# Minibinder variants against a Sistotremastrum thioredoxin-like protein

A loop tryptophan, followed directly by a tyrosine, marked the site on the target, a thioredoxin-like protein from Sistotremastrum. The site also included acidic strand residues, a basic N-terminal segment and leucine-rich helices. Every structure and every effect on binding described here was predicted by computation, and none was measured.

Target sequence: MFLRFHKTLPNISIFHNSKSPVSQRAVEILKAAKAGPYKGKPLEFDLEIITDQPPTPTQFQTILSYTSKPLSSLLASAHPSASSEPTPLSEEALHEAVTKNKESLKWPVVVDWYNGRAVVGEAEGVKSVILEELRKERDGEKYTSPMDPVAVSWLIPALHYPHLLQSHLSSSK

Starting binder: EKTIEELERQLREVKEEMKFLIAEYRSMRYARGGDGELNEDELAVLREIIKAYRTMQVLPWKIQRARQEERAQ

In silico complex, binder last:
Amino acid sequence: MFLRFHKTLPNISIFHNSKSPVSQRAVEILKAAKAGPYKGKPLEFDLEIITDQPPTPTQFQTILSYTSKPLSSLLASAHPSASSEPTPLSEEALHEAVTKNKESLKWPVVVDWYNGRAVVGEAEGVKSVILEELRKERDGEKYTSPMDPVAVSWLIPALHYPHLLQSHLSSSK
Amino acid sequence: EKTIEELERQLREVKEEMKFLIAEYRSMRYARGGDGELNEDELAVLREIIKAYRTMQVLPWKIQRARQEERAQ
Repeated sequence: MFLRFHKTLPNISIFHNSKSPVSQRAVEILKAAKAGPYKGKPLEFDLEIITDQPPTPTQFQTILSYTSKPLSSLLASAHPSASSEPTPLSEEALHEAVTKNKESLKWPVVVDWYNGRAVVGEAEGVKSVILEELRKERDGEKYTSPMDPVAVSWLIPALHYPHLLQSHLSSSK
Repeated sequence: EKTIEELERQLREVKEEMKFLIAEYRSMRYARGGDGELNEDELAVLREIIKAYRTMQVLPWKIQRARQEERAQ
């Protein structure tokens, strides 16, 4: 049994495209859930609406680790060109492409940074992937969610070797 | 909305929570000999470690954004 000393709320960001009806619908879903009772009780979370700015390359990396999907899942056009050479986009290249043409990104991108969940390019998935999981946790429902495979692959070994853990904890500039 | 000072305080607090959770996790593992399947108590602490780690990644982004907005005023 352990004791917690802080009251950290789930931290949800929506990368919102102001010209996208899908993105506006997602904003409305999140605002309604925050403002009123959600299925009978308040649903507590912090909400940050980031309008017309894409995730940074580091944020893209994090989002992809949450969804366990390839970088192409973030693109508005789902068909990478079949070419004579492999040309994978990097998170840096994606950020540059979206900066030059905002419609390159599959808006909106909704992220629960606290629980490691993300929804890309749809509004109704916000309910099932983000809000319903927050409700289950609020209500103490038992569920068997697998551990984040990326966290497990490095975190458990790092917990036994403090110098490795320190290098991961020093990742911000 | 949270101030830069509040965000910086939260960052310090989550770093301290992280240290506490890691110590708790290690104590539980070593008491059981180290290499077994994780039991539910160990998994619960590990999940809290992961949440603290994610918070430590996110708070600097929010602080940076708040400082950029302050400079733009």

The 73-residue binder engaged the target mainly through two helices. Its Arg54, Val58 and Trp61 lay against that tryptophan, target Trp113, while its Ile22, Tyr25, Leu46, Ile49 and Tyr53 met the hydrophobic helices. Each variant was made by mutating the incumbent, the best binder so far, and was compared with it.

1. Lysine 2 to aspartate, leucine 46 to isoleucine and tyrosine 53 to serine ranked worse. Binder Lys2 had paired with target Asp46, binder Leu46 had touched target Ile156, and the tyrosine had covered target Trp154 and Leu169. The variant could not be placed reliably, so charge repulsion and lost aromatic packing were only possible causes.

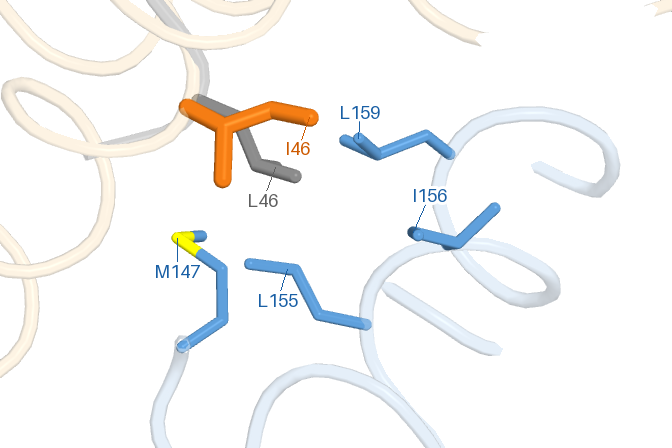
Leucine 46 to isoleucine, overlaid on the earlier pose, with the old side chain gray, the new one orange, and target Met147, Leu155, Ile156 and Leu159 blue. The close-ups each come from a single predicted structure, whose polar contacts are dashed; some don't hold up in repeat predictions, and the text doesn't count them.

2. Valine 58 to leucine with lysine 62 to asparagine was disfavored. The valine had rested on target Trp113, and the lysine had hydrogen-bonded to target Asn11. No dependable pose emerged, but leucine may have crowded the ring, or asparagine may have fallen short of its partner.

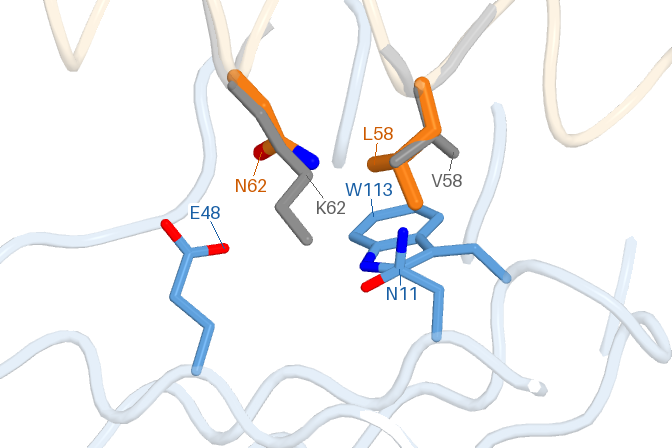
Valine 58 to leucine and lysine 62 to asparagine, overlaid on the earlier pose near target Asn11, Glu48 and Trp113.

3. Lysine 2 to aspartate with phenylalanine 20 to isoleucine ranked far worse, and its placement was uncertain. Binder Phe20 had lacked a stable contact. The charge reversal beside target Asp46 was again suspect, though it was never tested alone.

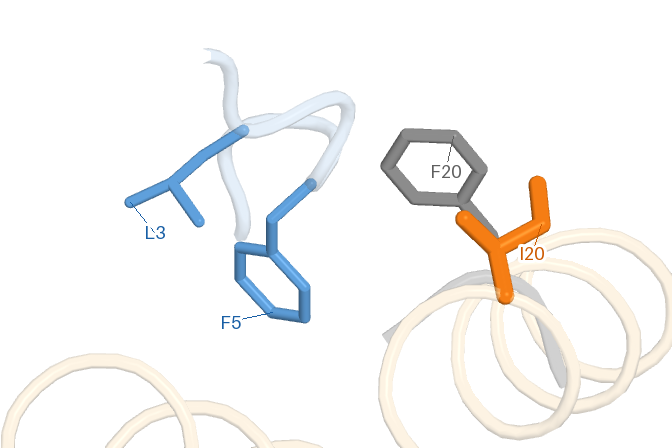
Phenylalanine 20 to isoleucine beside target Leu3 and Phe5.

4. Isoleucine 22 to glutamate, arginine 47 to methionine and glutamate 48 to aspartate were strongly disfavored. The isoleucine had lain against target Leu159 and Leu165, the original glutamate had met target Phe2 and Arg4, and the arginine had no regular partner. A charge among leucines was plausibly costly, although no reliable pose confirmed this.

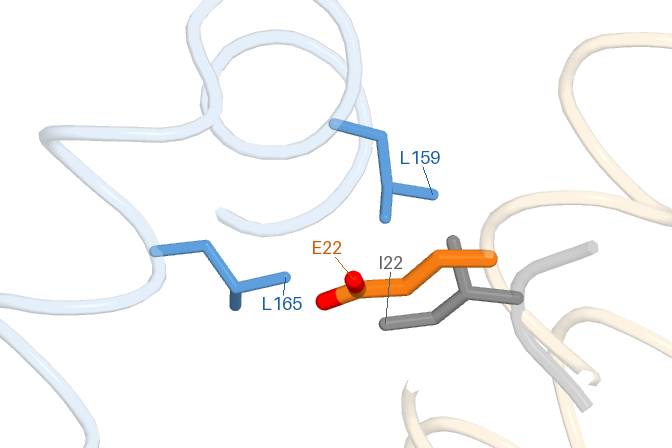
Isoleucine 22 to glutamate beside target Leu159 and Leu165.

5. Glutamate 13 to lysine, glutamate 24 to aspartate and glutamate 48 to glutamine ranked worse, leaving the pose unresolved. Of these, only binder Glu48 had made substantial contacts, including a salt bridge to target Arg4 that neutral glutamine could not reproduce.

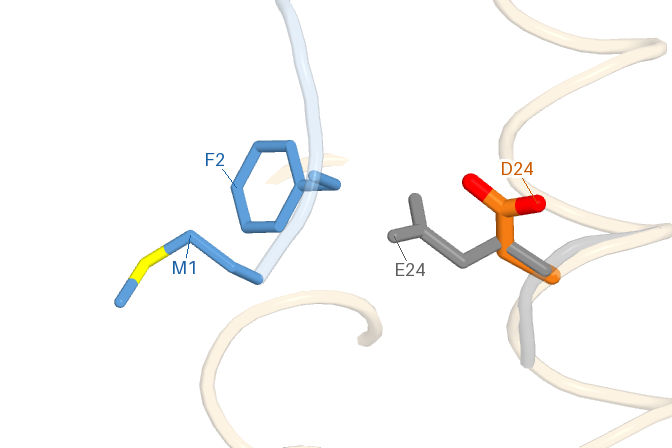
Glutamate 24 to aspartate, overlaid on the earlier pose near target Met1 and Phe2.

6. Glutamate 24 to tryptophan with lysine 62 to glutamine ranked far worse and gave no trustworthy pose. Binder Glu24 had no lasting contact, whereas the lysine had bonded to target Asn11. As in variant 2, losing the positive charge at 62 may have mattered, though so may the added bulk.

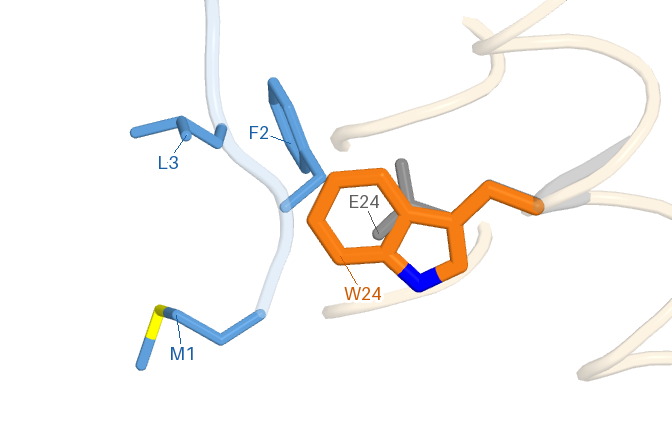
Glutamate 24 to tryptophan, overlaid on the earlier pose near target Met1, Phe2 and Leu3.

7. Isoleucine 50 to valine with lysine 62 to arginine ranked far better and became the incumbent. Binder Arg62 kept the hydrogen bond to target Asn11, added a salt bridge to target Asp46 and lay against target Glu48. The smaller valine only grazed target Ala151 and Leu155, where isoleucine had packed. Arginine's broad guanidinium group probably suited the acidic strand, but the mutations were not separated.

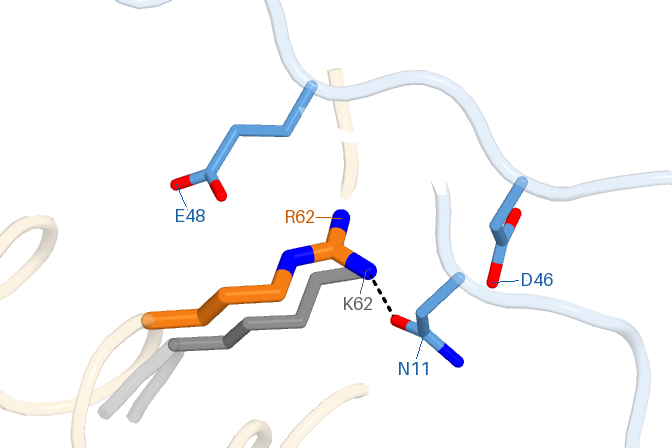
Lysine 62 to arginine with target Asn11, Asp46 and Glu48.

8. Glutamate 17 to serine, phenylalanine 20 to isoleucine and isoleucine 22 to valine ranked about the same and were not kept. Binder residue 17 traded a hydrogen bond to target Thr8 for one to the backbone of target His6. Binder residue 20 lost its packing on target Phe2, while valine preserved the contacts with target Leu159 and Leu165.

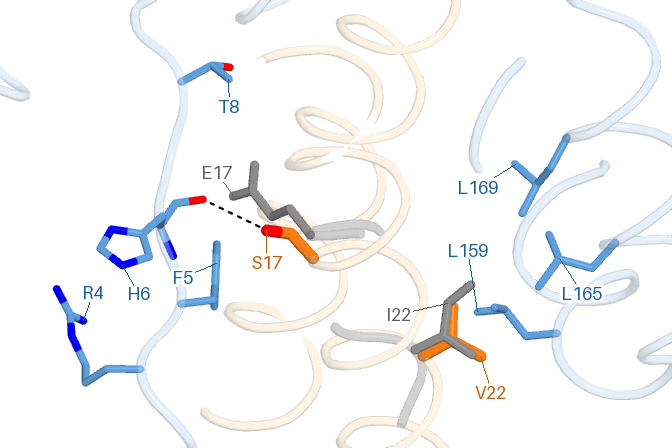
Glutamate 17 to serine and isoleucine 22 to valine near target His6, Thr8, Leu159 and Leu165.

9. Tyrosine 25 to leucine with arginine 26 to serine left the ranking essentially unchanged, and the incumbent stayed. Leucine still covered target Leu159. Serine gave up arginine's hydrogen bond to that residue's backbone, suggesting the bond was dispensable.

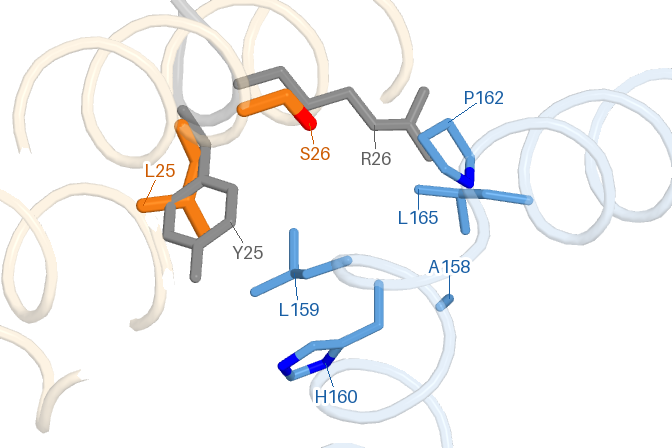
Tyrosine 25 to leucine and arginine 26 to serine near target Leu159 and Pro162.

10. Glutamine 10 to arginine with arginine 47 to isoleucine was strongly disfavored by the calculation. The glutamine had only brushed target Asp46, and the original arginine target Ser145 and Met147. These faint contacts did not explain the result, and the new pose was uncertain.

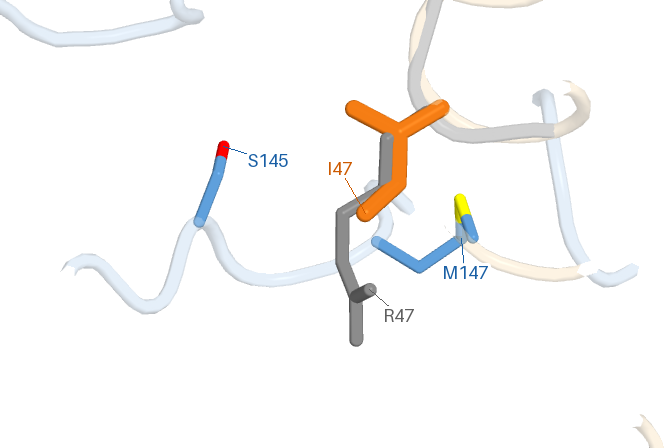
Arginine 47 to isoleucine, overlaid on the earlier pose near target Ser145 and Met147.

11. Glutamate 13 to asparagine, serine 27 to arginine and lysine 51 to arginine ranked better, and all were carried forward. Binder Arg51 retained lysine's packing on target Tyr114 and salt bridge to target Glu137, and added a hydrogen bond to target Asn115, a plausible source of the gain. Binder residue 13 exchanged packing on target His6 for a light touch on target Arg4, while residue 27 still had no consistent partner.

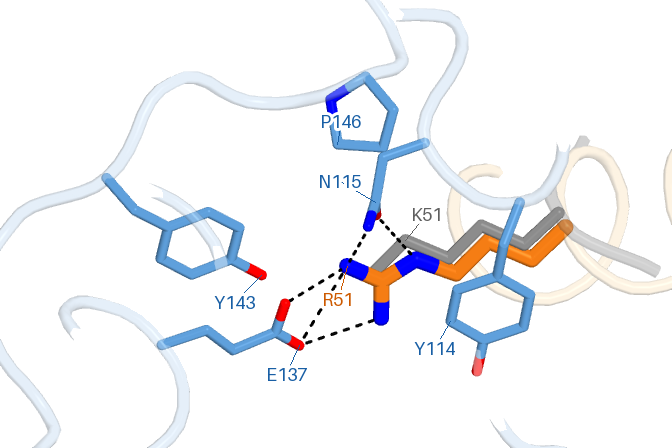
Lysine 51 to arginine with target Tyr114, Asn115 and Glu137.

12. Arginine 47 to histidine with arginine 51 to proline ranked far worse. Histidine gained a hydrogen bond to the backbone of target Pro146. Proline still touched target Tyr114 but lost the polar links to target Asn115 and Glu137. Lacking a backbone amide hydrogen, it may also have disturbed the binder's second helix.

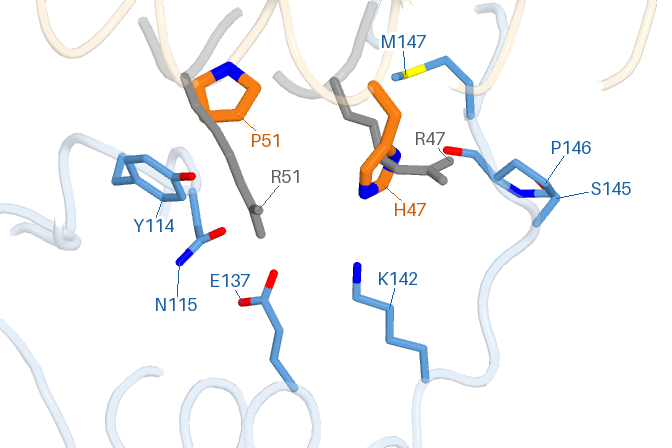
Arginine 47 to histidine and arginine 51 to proline near target Tyr114, Asn115, Glu137 and Pro146.

13. Leucine 21 to tyrosine with arginine 29 to valine was favored and became the incumbent. Tyrosine just reached target Lys7, and valine, like arginine, only skimmed target His160. The benefit may have been indirect, since binder Asn13 and Glu17 gained hydrogen bonds to the backbone of target His6 and Thr8, respectively.

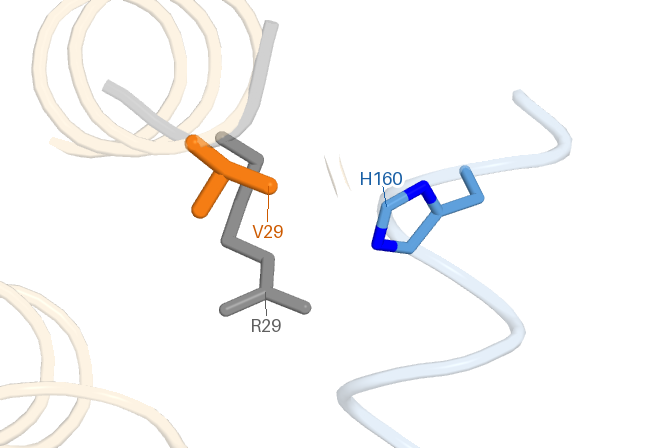
Arginine 29 to valine beside target His160.

14. Methionine 18 to phenylalanine with arginine 26 to valine ranked worse. A marginal contact with target Leu169 disappeared, as did the backbone bond to target Leu159. Variant 9 had tolerated losing that bond, so a likelier cause was the shifted pose, in which binder Asn13 and Glu17 lost their hydrogen bonds.

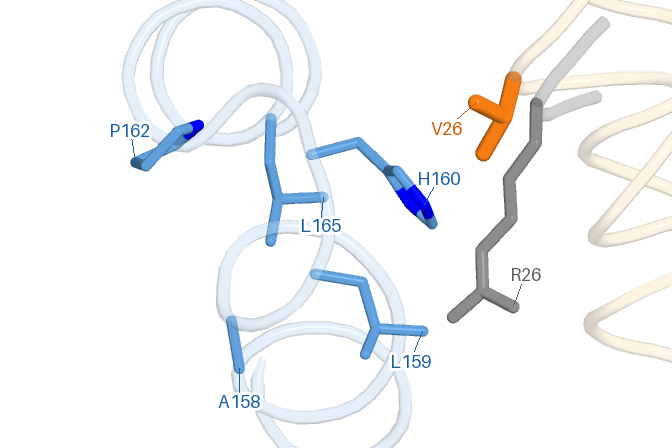
Arginine 26 to valine near target Leu159, His160 and Pro162.

15. Leucine 43 to phenylalanine with arginine 65 to lysine was disfavored. Phenylalanine found a new contact on target Met147. Lysine kept the salt bridge to target Glu48 but no longer lay against target Ile50. That loss, with the hydrogen bonds of binder Asn13 and Glu17 again missing, may have outweighed the gains.

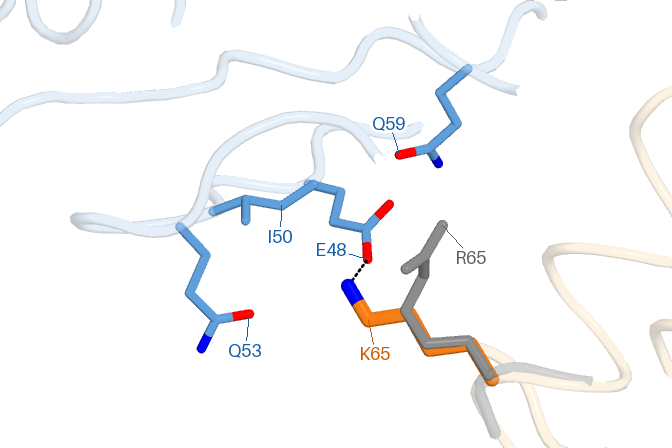
Arginine 65 to lysine beside target Glu48 and Ile50.

16. Glutamate 17 to lysine, isoleucine 49 to glycine and glutamine 57 to threonine ranked worse, and the pose moved. Lysine still engaged target Phe5 and Thr8, and binder residue 57 remained without a stable contact. Glycine seemed the likeliest cause, as it removed the packing on target Leu155 and Leu159 and generally weakens helices.

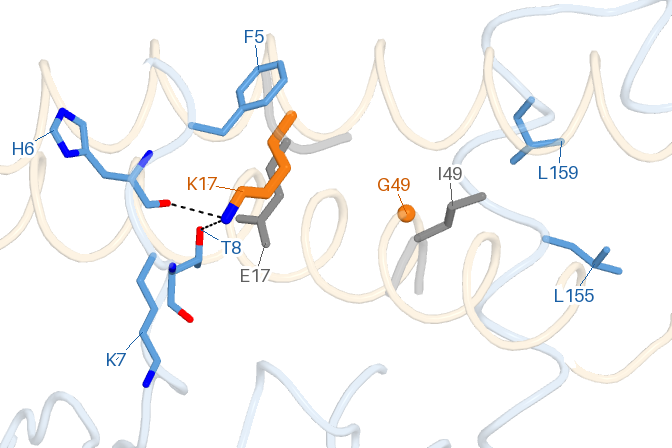
Glutamate 17 to lysine and isoleucine 49 to glycine near target Phe5, Thr8, Leu155 and Leu159.

17. Arginine 26 to alanine with arginine 51 to proline was strongly disfavored. The binder shifted, losing hydrogen bonds to target Leu159 and Asn115 and the salt bridge to target Glu137. The resemblance to variant 12 pointed to the shared proline.

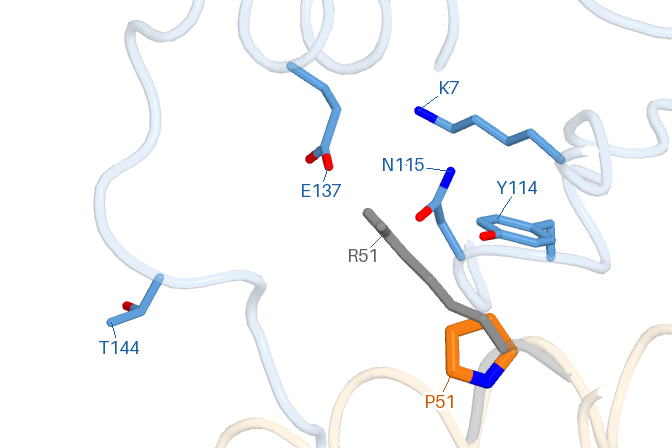
Arginine 51 to proline near target Tyr114, Asn115 and Glu137.

18. Glutamate 48 to aspartate with valine 50 to isoleucine ranked about level and was not adopted. Aspartate preserved the salt bridge to target Lys7, and binder residue 50 moved its packing from target Met147 and Ala151 to target Leu155. The tolerance of isoleucine's return suggested that binder Arg62 had driven the gain in variant 7.

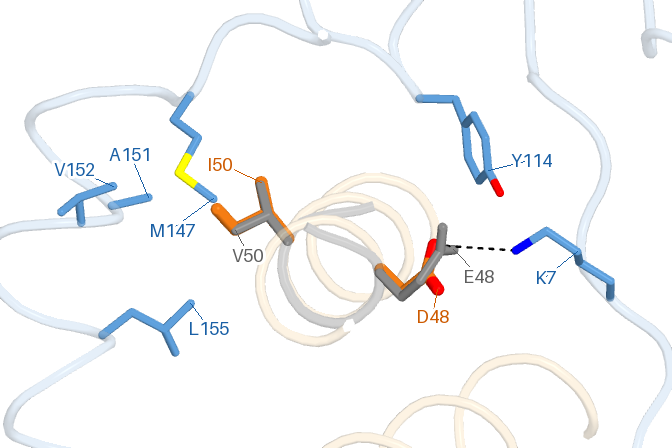
Glutamate 48 to aspartate and valine 50 to isoleucine near target Lys7, Met147, Ala151 and Leu155.

The best design overall was variant 13, which also carried the mutations of variants 7 and 11. It ranked far better than the start, with a confidently predicted interface.

Final binder: EKTIEELERQLRNVKEEMKFYIAEYRRMVYARGGDGELNEDELAVLREIVRAYRTMQVLPWRIQRARQEERAQ

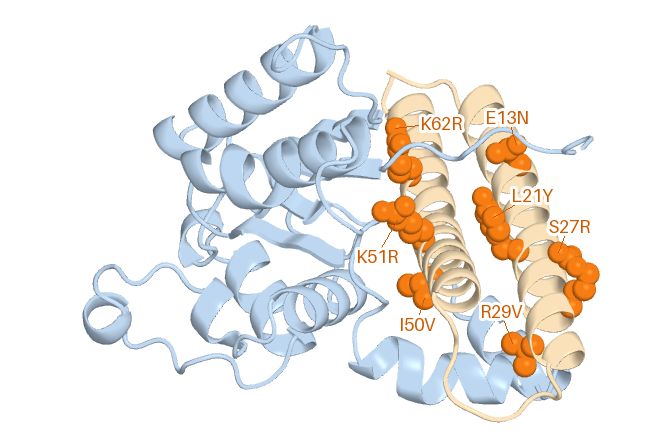
The final complex, target pale blue and binder pale orange, with side chains that differ from the start as orange spheres.

The predictions favored arginines along the binder's second helix: at 62, facing target Asn11 and the acidic strand, at 51, linking target Tyr114, Asn115 and Glu137, and at 65, against target Glu48 and Ile50. Binder Arg54 and Trp61 sat on target Trp113 alongside binder Val58, but those two were never varied.

Favored designs also kept hydrophobic side chains at binder positions 22, 25, 46, 49 and 50, and an aromatic ring at 53, against the target's helices. An acid at 48 and hydrogen-bonding groups at 13 and 17 met the target's N-terminal segment. Conservative swaps appeared tolerable at 22, 25, 48 and 50.

The calculation disfavored variants with proline at 51, glycine at 49, serine at 53, an acid at 2 or 22, or a neutral amide at 62. Because every variant combined mutations, each of these preferences remained an inference.